# Mutations in a minibinder against a SocA-like Panacea domain protein

The binder covers a largely helical surface of the antitoxin SocA-like Panacea domain-containing protein from Corynebacterium lowii, where exposed methionine, leucine and tryptophan side chains lie among charged residues and loops. All structures and statements about binding here come from computation, not from experiment.

Target sequence: MDRRVSAVDVAAYIEGMVSLDEGGAMKIQKLTYYAQAWSLAWRGIPLFDDEVQAWRDGPVVPNLYRENKYKRVNGKLAAASRDLSDVQKAVVEAVVDFYGDFSAQELSDRTHKEEPWQRARRGLKQEERGREVITVKEMRNFYMKQALMEERRSVPSAPSETLSSADVAKVEEVGRQQAKKWAATLEWLKDK

Starting binder, 63 residues: MTLDDLYKNPKKNMIKSKAYRILLAKFKKAKEEGNEDKMDAIVDEISEILIATVQETFEIFYK

This is the structural model for those sequences.
């Protein structure tokens, strides 16, 4: 179902989907960032555990920066070791479908206008270097709010998944088991 | 499992789909009121539901 992969694994999948001749290293960083951000918005969980930092030119995954700069074998990221699951691929594909035709600079400019980068840069001059962490909680909060709003903003569309009949039965059984666990919460919600 | 699945496919997780629909209605009301603190609190509640749903699905298939 859903296993943690690395940011390098995500970046390797993205590289197979996009043209990188327009500032490729920065473009891959931003697309990898947005894959993480929208996974948090749509699914509540990250794709990877690698840290994201707010650098001058936008969000960066420092581990991906290092691996991309120094460690390629046969033109491929050497540290990429896991295949993404079908749901992880669907998340990345939806992100690339929306963002993949933007230039690296356009993606950087978009991240500068978004609260996660801005909050991590608070107190820094525009040209000043910074390495403050953009937290999972901040990304989830902002991008989930964007997904939930009916504003005129253009956001990527979440992928749809169709479960097999056997998988539906498993999910429905978990739902019955969870009714007992969540009963108090559901009663509270009905009154609010 | 995504927020869209919870909203559009209630049969997949009926209890959490109902909770999500209630929270979404409250979120829209908080947005109309301009109440950012309430919006953030509701996003936290939605996140807990979604995270729990995904973790439970993982345990079903990978125990």

The starting binder has three helices. Helix 1 reaches target E161, L163 and W182, while helix 2 rests against target L148, M149 and L189. Helix 3 forms salt bridges with target K137 and K145, then runs past M144 and the R43–I45 segment. Mutations always refer to the binder, and each design is compared with the current lead, initially the starting binder.

## L50Q/F58I

Predicted binding is reduced by L50Q/F58I. In the current lead, these helix 3 positions meet the target at R43 and G44 (L50) and at D2 (F58). The mutant cannot be placed reliably. A polar amide may be a poor substitute for leucine's nonpolar contact, but either mutation could be responsible.

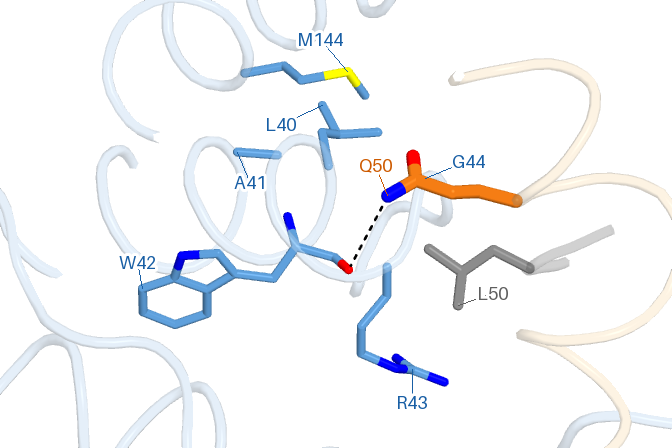
L50Q beside target W42, R43, G44 and M144, with the old side chain in gray, the new one in orange and target residues in blue. Throughout, dashed lines are the polar contacts of just the one model drawn; the text counts only contacts that most of the models share.

## K8L/F58E

K8L/F58E leaves predicted binding essentially unchanged and is not kept. Position 8, in helix 1, makes no lasting contact as either residue. E58 trades phenylalanine's contact with target D2 for a salt bridge to R43, while the binder's N-terminus lets go of target W42 and E161. These gains and losses may cancel.

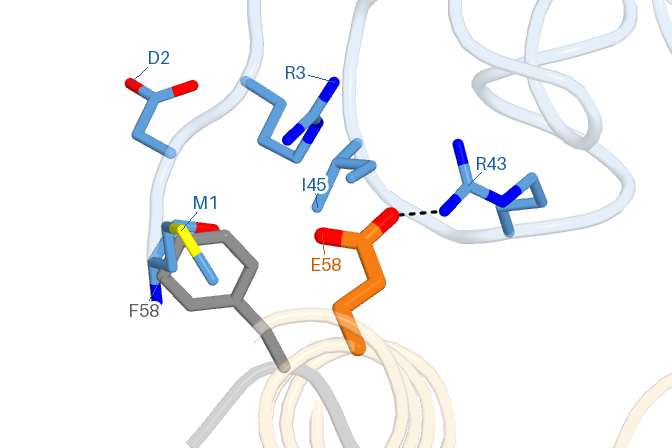
F58E with target M1, D2, R3, R43 and I45.

## Y7L/E45Q

Y7L/E45Q is about level with the current lead by the score and is set aside. Neither tyrosine nor leucine at position 7 of helix 1 engages the target consistently. In helix 3, E45 only grazes target W188 and L189, whereas the neutral Q45 settles against W188, without evident net benefit.

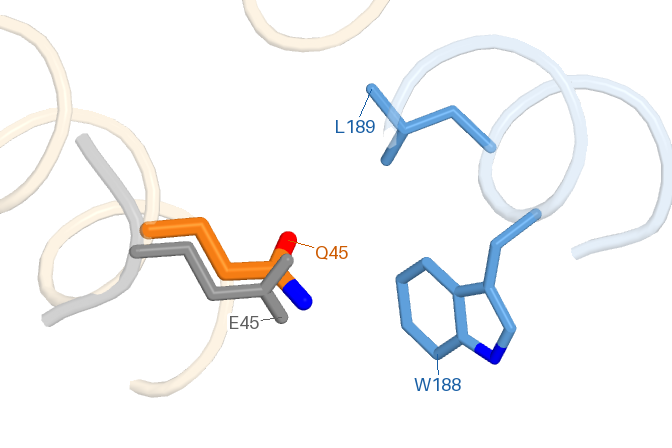
E45Q next to target W188 and L189.

## K18Y/L50Y

The K18Y/L50Y design is predicted to bind more weakly. Beforehand, K18 in helix 2 lies against target L186, and L50 against target R43 and G44; afterward, no dependable binding arrangement emerges. The rigid rings may fit poorly where aliphatic chains sit, though their effects cannot be separated.

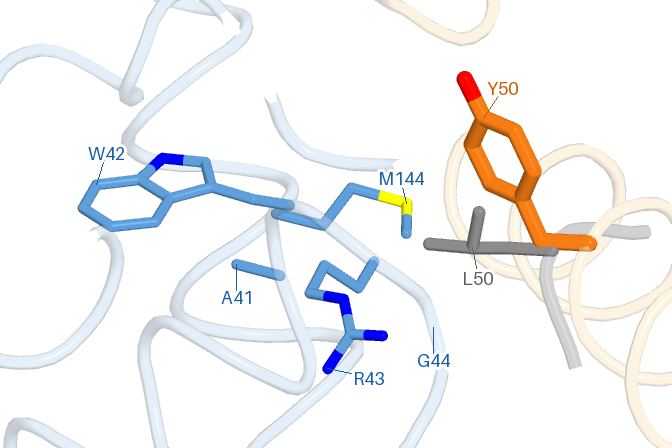
L50Y near target W42, R43, G44 and M144.

## F27V/E56I

F27V/E56I is far inferior by the score. In the current lead, F27 of helix 2 spans target K145, L148 and M149, and E56 of helix 3 touches target V174 and Q178. The mutant's placement is uncertain. Valine is plausibly too small to cover the phenylalanine's patch, and losing the glutamate may also matter.

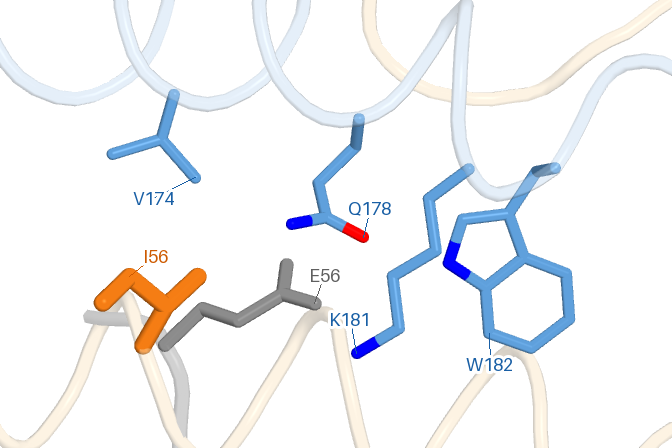
E56I, with the variant overlaid on the earlier design's pose, near target V174, Q178, K181 and W182.

## I49L/F58E

Predicted binding is improved by I49L/F58E, which becomes the current lead. L49 in helix 3 retains isoleucine's contact with target W182. E58 leaves target D2, touches M1 and forms a salt bridge with R43. Because that bridge brings no net gain in K8L/F58E, a better fit of leucine against the tryptophan is a reasonable inference, although no design isolates it.

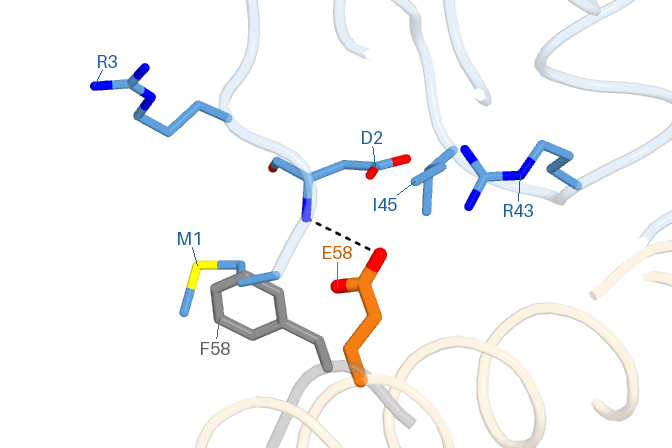
F58E among target M1, D2, R3, R43 and I45.

## K12D/E58F

With K12D/E58F, predicted binding is about unchanged, and the current lead stays. In helix 1, K12 hydrogen-bonds to the target's E161 backbone and touches L163; the shorter, acidic D12 does neither. F58 keeps contact with target M1 but cannot pair with R43. The binder shifts, bringing its D4 and K8 against target V87, which may compensate.

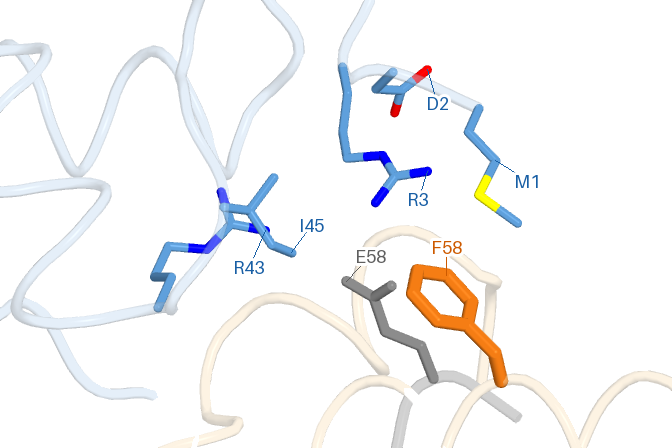
E58F alongside target M1, D2, R3, R43 and I45.

## L50F/E58F

L50F/E58F is inferior by the score. F50 still meets target R43 and G44 and adds W42, while F58 gives up the glutamate's contacts with target M1 and R43. Since E58F is tolerated alongside K12D, the ring at position 50 is the likelier liability, despite touching more of the target.

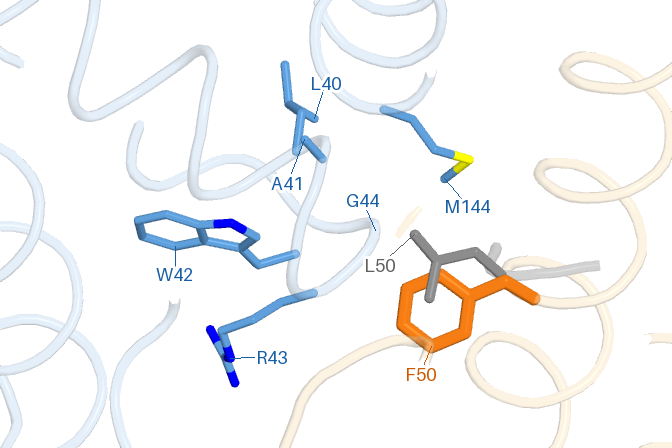
L50F with target L40 through G44 and M144.

## I46V/L49V

I46V/L49V is predicted to bind much more weakly. Both helix 3 positions keep their target partners, M144 for residue 46 and W182 for residue 49, although binder L50 loses target G44. These contacts hardly explain so large a drop. The shorter valines may fill the interface less completely, and valine also favors helices less than leucine does.

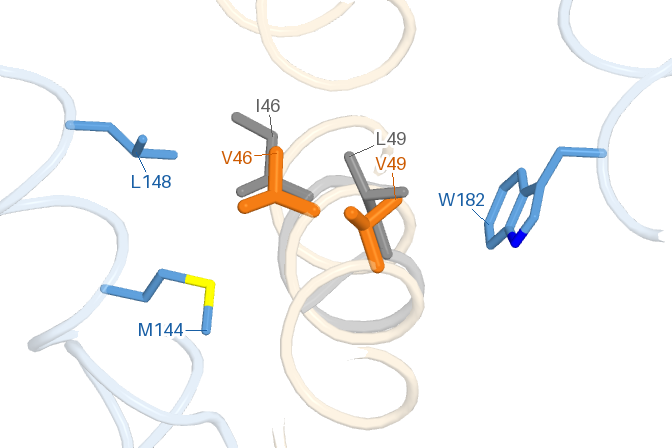
I46V and L49V with target M144, L148 and W182.

## Y7L/I15K

Y7L/I15K is predicted to bind more tightly, and both helix 1 mutations are carried forward. Where Y7 has no stable partner, L7 lies against target I45 and makes a backbone hydrogen bond to R43. K15 abandons isoleucine's contacts with target A179 and L186, while binder M1 reaches target D167 and K170. L7 has no such role in Y7L/E45Q, so its engagement may depend on K15 or on the mutations already retained.

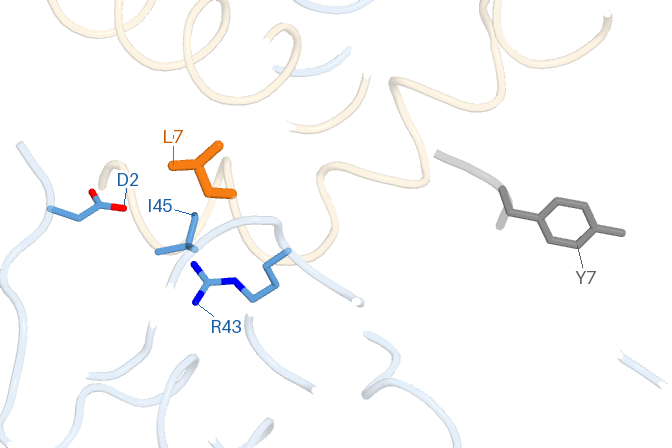
Y7L, with the old binder overlaid on the new pose, near target D2, R43 and I45.

## K8L/P10S

K8L/P10S is far superior by the score and becomes the current lead. In helix 1, K8 touches target V87 and E161, whereas L8 lies along the target's E161–L163 loop. Position 10 exchanges proline's contact with target R43 for a hydrogen bond to Q178, and binder D5 gains target L163 and the S164 backbone. Removing proline may let the helix form more regularly and present leucine to the loop. That would fit the lack of benefit from K8L/F58E, which retains the proline.

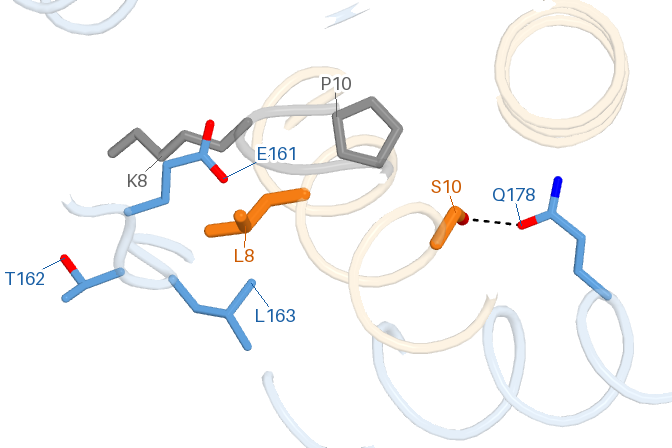
K8L and P10S, with the old binder overlaid on the new pose, beside target E161, T162, L163 and Q178.

## S10P/L49I

Predicted binding is sharply reduced by S10P/L49I, which restores two starting residues. P10 loses the hydrogen bond to target Q178 and merely brushes W42, and I49 no longer holds against target W182. The binder shifts, and its D5 leaves target L163. This supports the value of S10 and L49 together, without apportioning it.

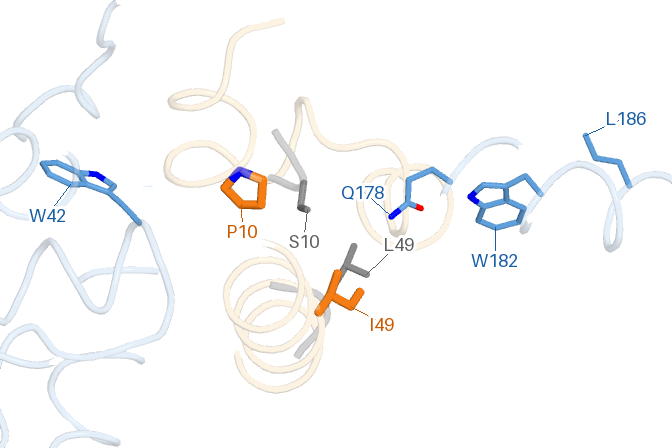
L49I and S10P with target W42, Q178, W182 and L186.

## I51T/E56K

I51T/E56K leaves predicted binding roughly unchanged and is not adopted. In helix 3, the smaller T51 retains little of isoleucine's contact with target R140. Reversing the charge at position 56 removes the current lead's salt bridge to target K181, but K56 lies against W182 and hydrogen-bonds to T185. These new partners may offset the losses.

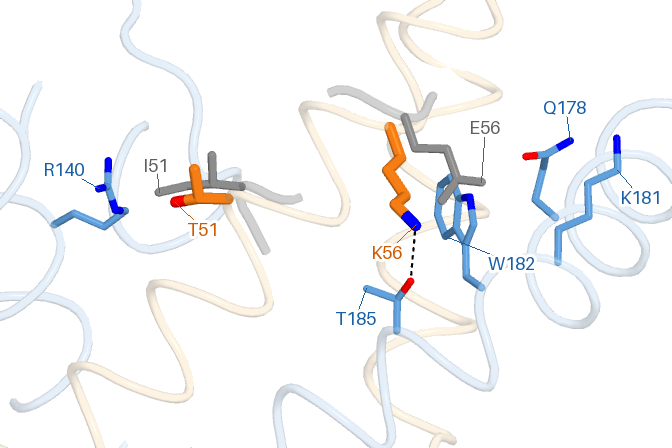
E56K and I51T with target R140, Q178, K181, W182 and T185.

## K31R/I46Y

The K31R/I46Y design is predicted to bind far more weakly. R31 in helix 2 preserves lysine's contact with target M149, including the hydrogen bond to its backbone, and Y46 still meets target M144. However, the binder shifts, and its D5 loses hydrogen bonds to target S164 and S165. The bulky tyrosine is a more plausible cause than the conservative arginine.

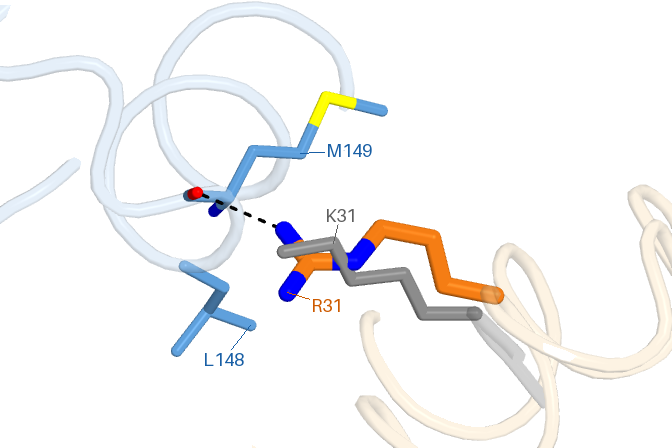
K31R, with the old binder overlaid on the new pose, beside target L148 and M149.

## I51N/A52M

Predicted binding is greatly reduced by I51N/A52M. In the current lead, these helix 3 neighbors touch target R140 (I51) and W182 (A52); the mutant yields no trustworthy complex. Given the tolerance of threonine at position 51, crowding by methionine is a plausible explanation, though asparagine could also weaken the helix.

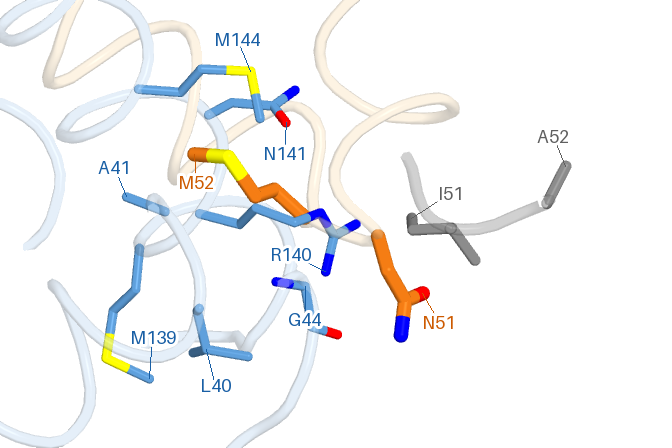
A52M and I51N, with the variant overlaid on the earlier design's pose, near target L40, G44, R140 and M144.

## The final design and what the target favors

The best design carries Y7L/K8L/P10S/I15K/I49L/F58E and is predicted to bind far more tightly than the starting binder, with a confidently modelled interface.

Final sequence: MTLDDLLLNSKKNMKKSKAYRILLAKFKKAKEEGNEDKMDAIVDEISELLIATVQETEEIFYK

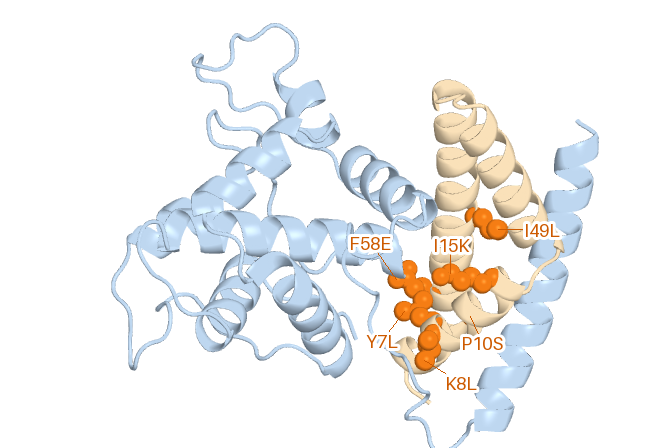
The whole final complex, with the target in pale blue, the binder in pale orange and side chains that differ from the start as orange spheres.

Because the mutations come in pairs, preferences at single positions remain inferences. In helix 1, the predictions favor leucines at positions 7 and 8, against target I45 and the E161–L163 loop, and serine at position 10, hydrogen-bonded to target Q178. Binder D5 adds hydrogen bonds to target S164 and S165, and position 15 need not be hydrophobic.

Along helix 3, they favor closely sized nonpolar side chains: I46 on target M144, L49 and the small A52 on target W182, and L50 on target R43 and G44. In helix 2, the aromatic F27 covers target K145, L148 and M149. Binder E36, D40 and D44 pair with target K145 and K137, although no mutation tests them. Positions 56 and 58 appear more permissive, as each can lose its salt bridge without a net predicted cost.

The changes to avoid, by these predictions, are proline at position 10, valine at 27, valine or tyrosine at 46, β-branched residues at 49, glutamine or aromatic rings at 50, and added bulk at 52.